Designing an antibody Fv against an integrase DNA-binding domain

The target is an integrase DNA-binding domain-containing protein from Orientia tsutsugamushi, and the sequence used here may be just one domain of it.

Target sequence: MESISLKLTNRLLRKIKIPNEGTLIIHDEGEAKLKVKVSCTERKILSFEKKFRKEGIKIKIGEFPDLSIKEARKKAKELEN

The binder is an antibody Fv with a heavy chain (HC) and a light chain (LC).

Starting design: VH: EVQLQQSGAELVKAGASVKLSCPASGLTIRRHYMHWVKQRPEQGLEWIGRIDARSGSTKFDPKFQGKATITADTSSNTAYLQLSSLTSEDTAVYYCAREEDYSMAYWGQGTTLTVSS VL: DIQMTQSSSSFSVSLGDRVTITCKATEDIEKELAWYQQKPGSAPRLLISGATTLQTGVPSRFSGSGSGKDYTLSITSLQTEDVATYYCQQYDDFPYTFGGGTKLEIK

Here is the predicted structure of the unmutated complex.
Amino acid sequence: MESISLKLTNRLLRKIKIPNEGTLIIHDEGEAKLKVKVSCTERKILSFEKKFRKEGIKIKIGEFPDLSIKEARKKAKELEN
Amino acid sequence: EVQLQQSGAELVKAGASVKLSCPASGLTIRRHYMHWVKQRPEQGLEWIGRIDARSGSTKFDPKFQGKATITADTSSNTAYLQLSSLTSEDTAVYYCAREEDYSMAYWGQGTTLTVSS
Amino acid sequence: DIQMTQSSSSFSVSLGDRVTITCKATEDIEKELAWYQQKPGSAPRLLISGATTLQTGVPSRFSGSGSGKDYTLSITSLQTEDVATYYCQQYDDFPYTFGGGTKLEIK
Repeated sequence: MESISLKLTNRLLRKIKIPNEGTLIIHDEGEAKLKVKVSCTERKILSFEKKFRKEGIKIKIGEFPDLSIKEARKKAKELEN
Repeated sequence: EVQLQQSGAELVKAGASVKLSCPASGLTIRRHYMHWVKQRPEQGLEWIGRIDARSGSTKFDPKFQGKATITADTSSNTAYLQLSSLTSEDTAVYYCAREEDYSMAYWGQGTTLTVSS
Repeated sequence: DIQMTQSSSSFSVSLGDRVTITCKATEDIEKELAWYQQKPGSAPRLLISGATTLQTGVPSRFSGSGSGKDYTLSITSLQTEDVATYYCQQYDDFPYTFGGGTKLEIK
């Protein structure tokens, strides 16, 4: 399981190397609660993740490219509130 | 020959609905996004929405939600645009386009819709 | 929504001119920008995607540049067949939006 932090963009997700197995997790530097899981099956799932009293809350926001990075950030901000 | 052969011109009364078709020949719409674009006389281009022809998933400009419905039939290799509750503001040329490399690379010739009162 | 502005609605140009058409977005669009050419009575034609990538069959006298919010389409040595209306379009966020268009006219 790999995890990196980058500023997410649509172009980055289009060009990202698909992992041979498992998933790559990218934490968005542009919106701290937003991340994407890039699966070996080429799916790119956008999620909101928040800690509440040391418990993780993880909500699927949508899937790229049906959801743009700007839409994902907006949804993450809405969920934060 | 590769082309998007849009349906012919339509003259329709205000308040009615219309369904415009975009059959493709020489290229497949499966695994591609199909877009619809509106152009009023002497005005610019306006994006209506797109469909993932394989899954049926759609995105619309909010201005067209409730006005426009986009569907696709991969077995007939055809995309469709349905417009409801027509008004004079719907009078325009409607283009379909197939996305390639994230941009609208293949365009139909356009269908002229005229809405009469 | 991201608004796209083409500040000039028309240019009077001469054959052989270098022409520059500008397009400004209300937000950084990360080079997610296309340029289209449209001649009267015809569908738009994709010229450039990704701000800079020239499409197959488009003459090399066309080029695109820019980043962030500010983008340009350049035509060197204008030809008669380049007389058309040119639209920019962003595809960074939904809804996708076009600029208002820039029409080239021979003087």

The site has a basic patch, with K7 in a loop and N10, R11 and R14 in a helix, and a second patch, where the loop from P65 to S68 leads into helical K70 and E71. Binder residues carry HC or LC, and target residues have no prefix. Numbering runs sequentially along each chain and follows no antibody scheme.

All structures and binding outcomes here are predictions from modeled interfaces, not measurements. Each mutant is made from the incumbent, the best design so far, and compared with it.

Is LC D92→I bad news for binding? Yes, the prediction is far worse. In CDR-L3, the aspartate hydrogen-bonds to N10, including through its backbone, and lies against K70 in a salt bridge. The isoleucine mutant has no reliable modeled placement. A branched hydrocarbon cannot replace the side chain's polar bonds, which probably help tie the two patches to the antibody. The substitution is dropped.

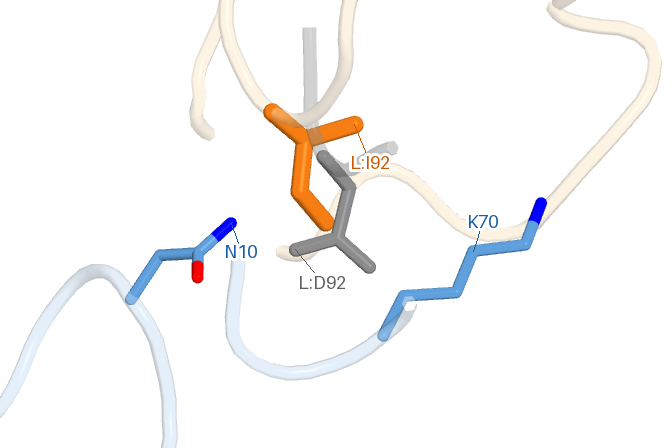
LC D92→I with target N10 and K70, showing the old side chain in gray, the new one in orange and target residues in blue. Throughout, dashed lines are the polar contacts of just the one model drawn; only those that persist from model to model count as bonds in the text.

Would a mutant with HC S57→A and LC D28→P outcompete the incumbent? No, it is predicted to lose heavily. HC S57, in CDR-H2, hydrogen-bonds to D66, while the backbone of LC D28, in CDR-L1, bonds to K70. Alanine lacks the hydroxyl, and proline constrains the backbone. Either could explain why the mutant finds no dependable position, and neither is kept.

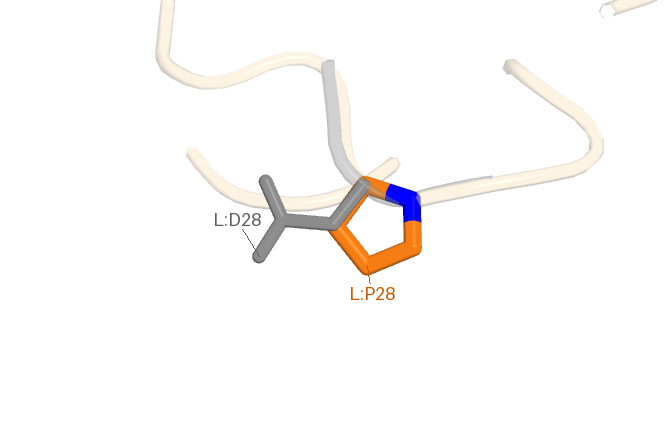
LC D28→P, with the mutant laid onto the earlier design's pose and no target residue near enough to draw.

How does LC D93→S stack up against the incumbent? Far behind it in predicted binding. This CDR-L3 aspartate hydrogen-bonds to S68 and rests against K70, though it also sits near the like charge of E71. Serine would remove that repulsion, yet the modeled complex becomes uncertain. The aspartate's reach and charge may be worth more than the repulsion costs, and it stays.

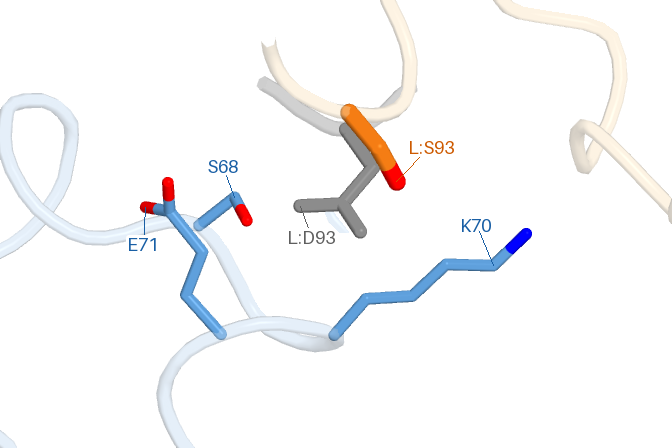
LC D93→S with target S68, K70 and E71.

Is combining LC Y91→F with LC D92→T bad news? Yes, binding is predicted to be much poorer. LC Y91 only grazes N10 and R14, whereas LC D92 bonds to N10 and K70. The mutant cannot be placed with confidence and is discarded. Given the isoleucine result, losing the aspartate is the likelier cause, but the phenylalanine may contribute.

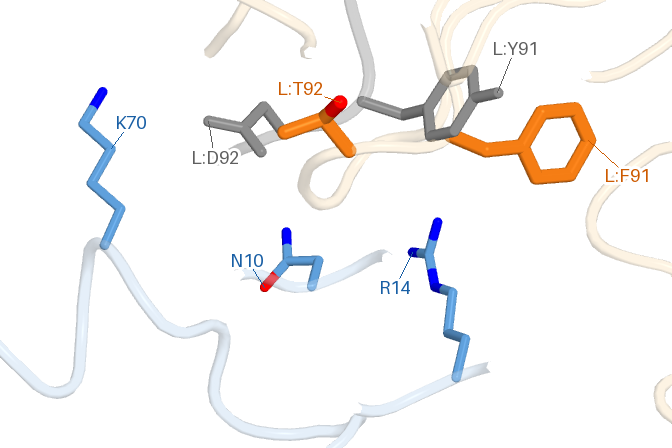
LC Y91→F and LC D92→T with target N10, R14 and K70.

Would LC G50→V outcompete the incumbent? Plausibly not, since the predictions are evenly matched. The CDR-L2 glycine hardly reaches R11, and valine settles against it. There appears to be room for a side chain here, but nonpolar contact with the arginine brings no clear gain. Valine is not adopted.

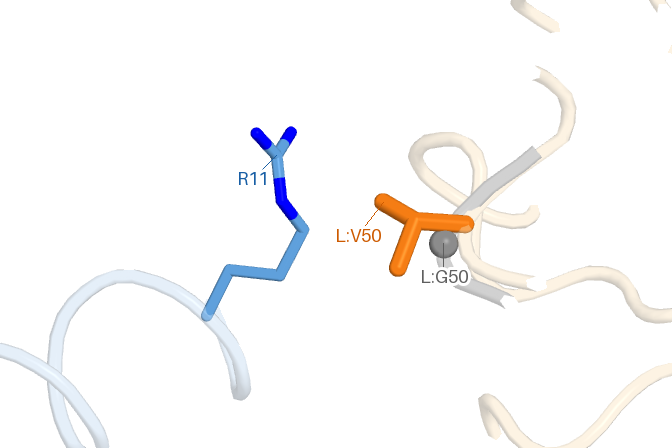
LC G50→V with target R11.

How does HC Y33→N compare with the incumbent? Its predicted binding falls far behind. The CDR-H1 tyrosine lies against P65 and hydrogen-bonds to D66. With asparagine, no trustworthy arrangement emerges. A short polar side chain is probably a poor cover for the nonpolar proline ring. The starting design remains the incumbent.

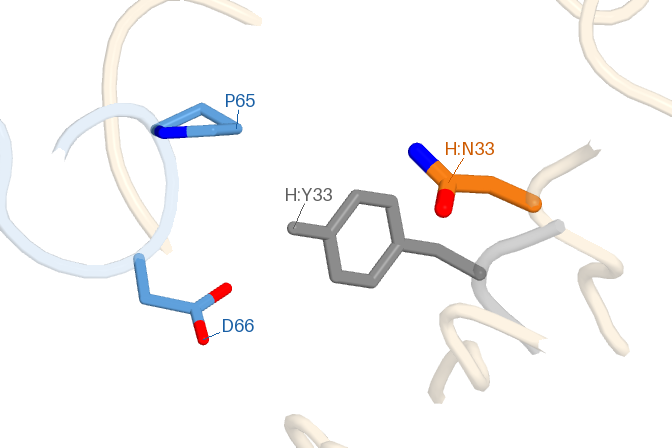
HC Y33→N with target P65 and D66.

Is HC K59→R together with LC G50→E bad news? No, the prediction is good news, and this mutant becomes the incumbent. In CDR-H2, arginine keeps the lysine's hydrogen bond to the D66 backbone and its salt bridge with E71. Where glycine only brushed R11, glutamate forms salt bridges with R11 and K15, although LC E32 loses its hold on R11. An extra acid facing a basic helix is a plausible source of the gain, but neither substitution is tested alone, so the credit belongs to the pair.

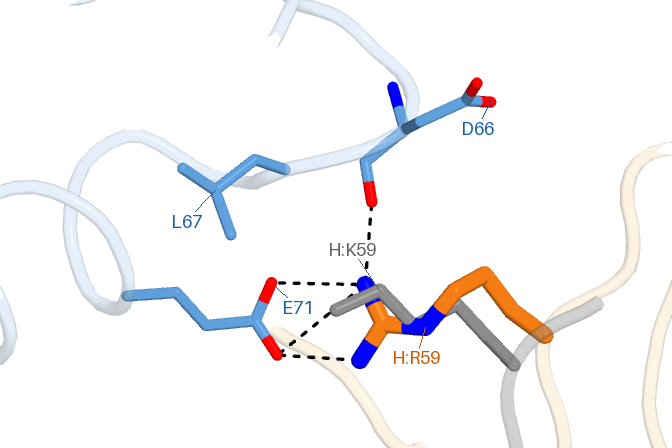
HC K59→R with target D66, L67 and E71.

Would HC A53→V beat the new incumbent? Plausibly not, as predicted binding is about equal. Neither residue at this CDR-H2 position makes lasting contact with the target. The neighboring HC D52 comes close to the like charge of D66, with no evident penalty. Alanine stays.

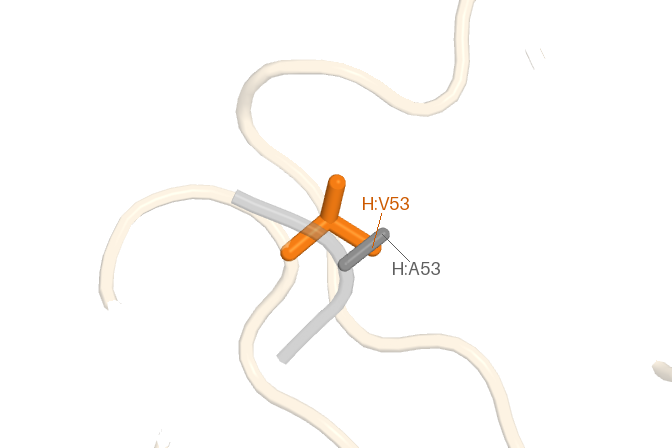
HC A53→V, with no target residue near enough to draw.

Where does HC Y102→S stand against the incumbent? Roughly level in the prediction. The CDR-H3 tyrosine leans on R14 and hydrogen-bonds to its backbone, and serine also touches and hydrogen-bonds to R14. Elsewhere, LC E50 gains a salt bridge with R14, and HC Y33 recovers a bond to D66 that the incumbent lacks. The ring seems dispensable, but serine is not carried forward.

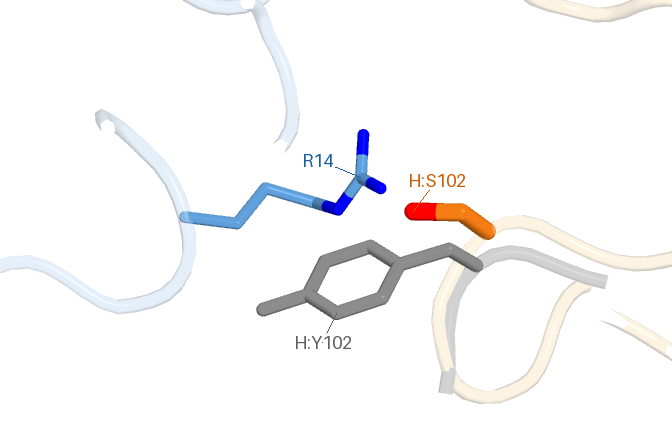
HC Y102→S with target R14.

Is LC D92→E with LC D93→F bad news? Yes, the predicted loss is large, and both are dropped. The two aspartates engage N10, S68 and K70, and without them the model gives no secure fit. Glutamate keeps the charge but reaches farther, while phenylalanine replaces an acid with a bulky ring. Since position 93 has already proved sensitive, this mutant cannot tell us whether glutamate alone would be tolerated at 92.

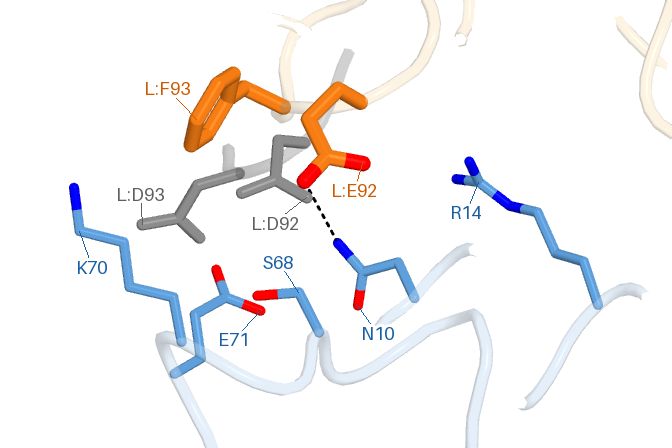
LC D92→E and LC D93→F with target N10, R14, S68, K70 and E71.

Would HC Y102→N outcompete the incumbent? Plausibly not; the two are modeled as evenly matched. Asparagine stays against R14 but lacks the tyrosine's hydrogen bond to its backbone, and LC E32 returns to rest on R11. That hydrogen bond appears to be optional too. The incumbent is unchanged.

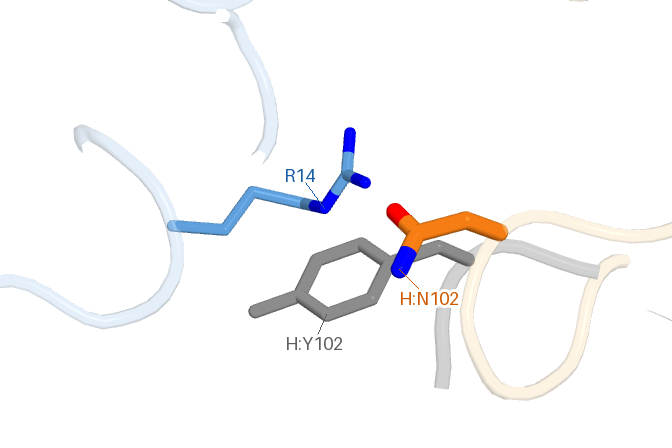
HC Y102→N with target R14.

How does LC E30→D stack up? About level in predicted binding. The CDR-L1 glutamate forms a salt bridge with K7 and touches T9. The shorter aspartate instead makes a salt bridge and a backbone hydrogen bond with R11, which LC E32 again touches. Trading one basic partner for another may explain the tie. Glutamate is retained.

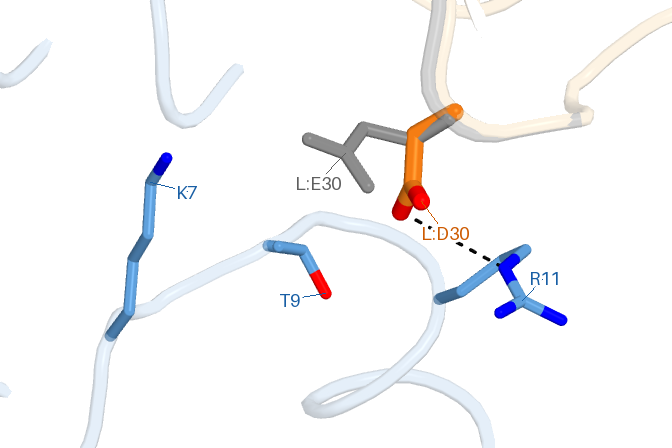
LC E30→D with target K7, T9 and R11.

Is HC R59→K with LC D93→S bad news? Yes, predicted binding drops sharply, and the mutant is set aside. HC R59 holds the D66 backbone and E71, LC D93 holds S68 and K70, and the mutant has no convincing docked position. Lysine makes the same contacts as arginine in the starting design, whereas this serine causes a large loss by itself there, so serine is the stronger suspect.

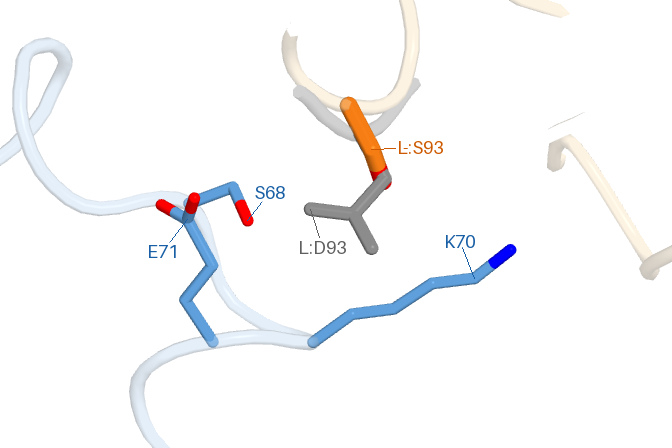
LC D93→S with target S68, K70 and E71.

Would HC R59→W outcompete the incumbent? No, it is expected to lose by a wide margin. Arginine bonds to the D66 backbone and pairs with E71, and with tryptophan the placement becomes unreliable. A rigid, neutral ring cannot supply the salt bridge that lysine and arginine both make, and it may crowd the loop. Arginine stays.

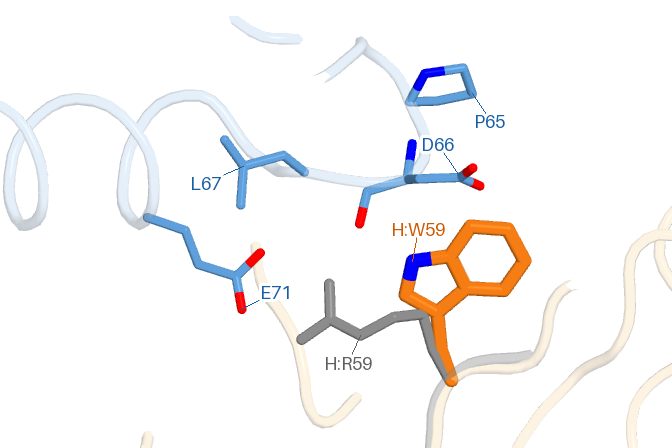
HC R59→W with target P65, D66, L67 and E71, the mutant laid onto the earlier design's pose.

How does HC Y102→G fare against the incumbent? It is predicted to come out ahead, and it takes over. Glycine keeps only a faint touch on R14, but the adjacent HC D101 gains a backbone hydrogen bond to that arginine. HC Y33 bonds to D66 again, while HC D52 approaches D66 and LC E30 leaves T9. Since serine and asparagine only tie with tyrosine, smaller size alone seems insufficient. Glycine's flexible backbone may let CDR-H3 settle against R14.

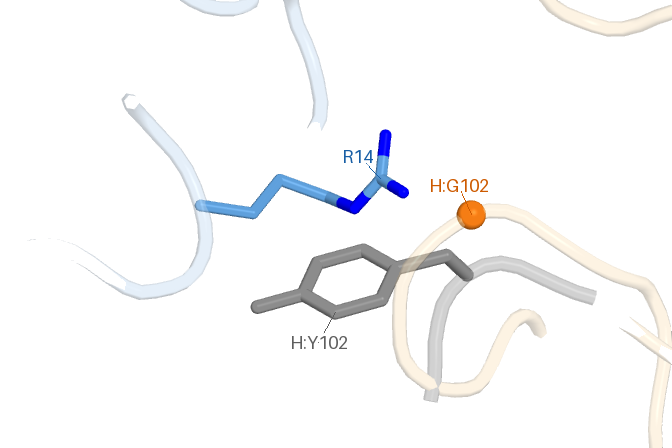
HC Y102→G with target R14.

Is HC Y33→L bad news for binding? No, the prediction improves, and leucine is kept. It preserves the tyrosine's contact with P65 and gives up the hydrogen bond to D66. Elsewhere, HC R54 gains a salt bridge with E42, on a target strand, and LC I2 loses contact with K70. Taken with the asparagine result, this suggests that nonpolar cover for P65 matters more than the hydrogen bond, though the new salt bridge may also help.

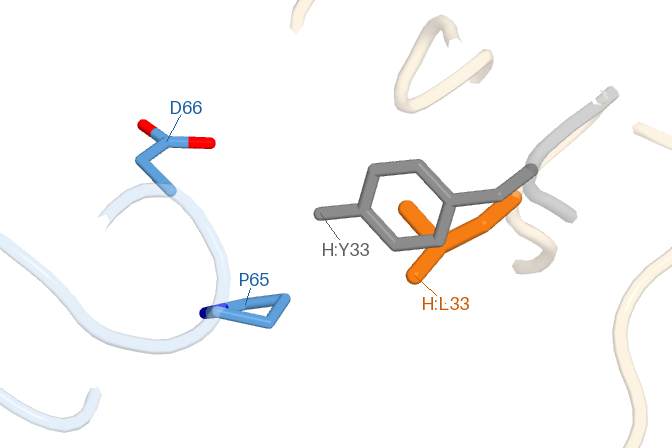
HC Y33→L with target P65 and D66.

This last mutant is the best overall. It carries HC Y33→L, HC K59→R, HC Y102→G and LC G50→E, has a confidently modeled interface, and is predicted to bind far better than the starting design.

Final design: VH: EVQLQQSGAELVKAGASVKLSCPASGLTIRRHLMHWVKQRPEQGLEWIGRIDARSGSTRFDPKFQGKATITADTSSNTAYLQLSSLTSEDTAVYYCAREEDGSMAYWGQGTTLTVSS VL: DIQMTQSSSSFSVSLGDRVTITCKATEDIEKELAWYQQKPGSAPRLLISEATTLQTGVPSRFSGSGSGKDYTLSITSLQTEDVATYYCQQYDDFPYTFGGGTKLEIK

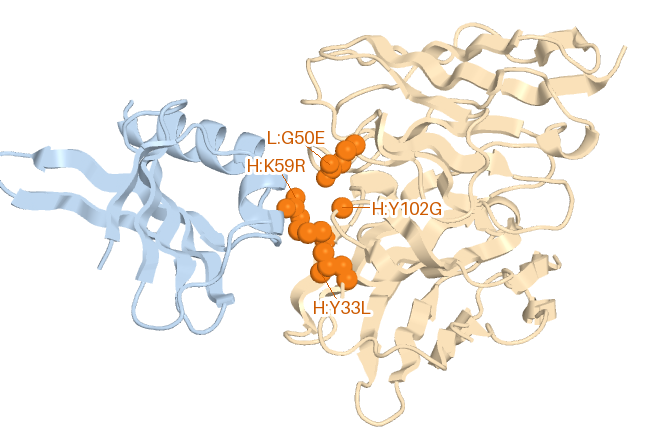
The whole final complex, with the target in pale blue, the binder in pale orange and side chains that differ from the start as orange spheres.

For this target, the predictions favor acids facing the basic patch. LC E30, LC E32, LC E50 and HC D101 together pair with K7, R11, R14 and K15, and aspartate serves about equally at LC 30. Glycine is preferred at HC 102, perhaps because it frees the loop beside R14. Aspartates at LC 92 and 93 appear central, engaging N10, S68 and K70, with support from LC E27 and the LC D28 backbone at K70 and from LC F94 at S68.

Around the P65 loop, the predictions favor a nonpolar side chain at HC 33, with leucine the best tried, and a long, positive one at HC 59 to reach E71 and the D66 backbone. HC R50 and HC S57 add hydrogen bonds to this loop, while HC R31 and HC R54 pair with E42.

The predictions argue against replacing either CDR-L3 aspartate, putting asparagine at HC 33 or tryptophan at HC 59, and combining alanine at HC 57 with proline at LC 28. Adding nonpolar bulk at LC 50 or HC 53 brings no predicted benefit.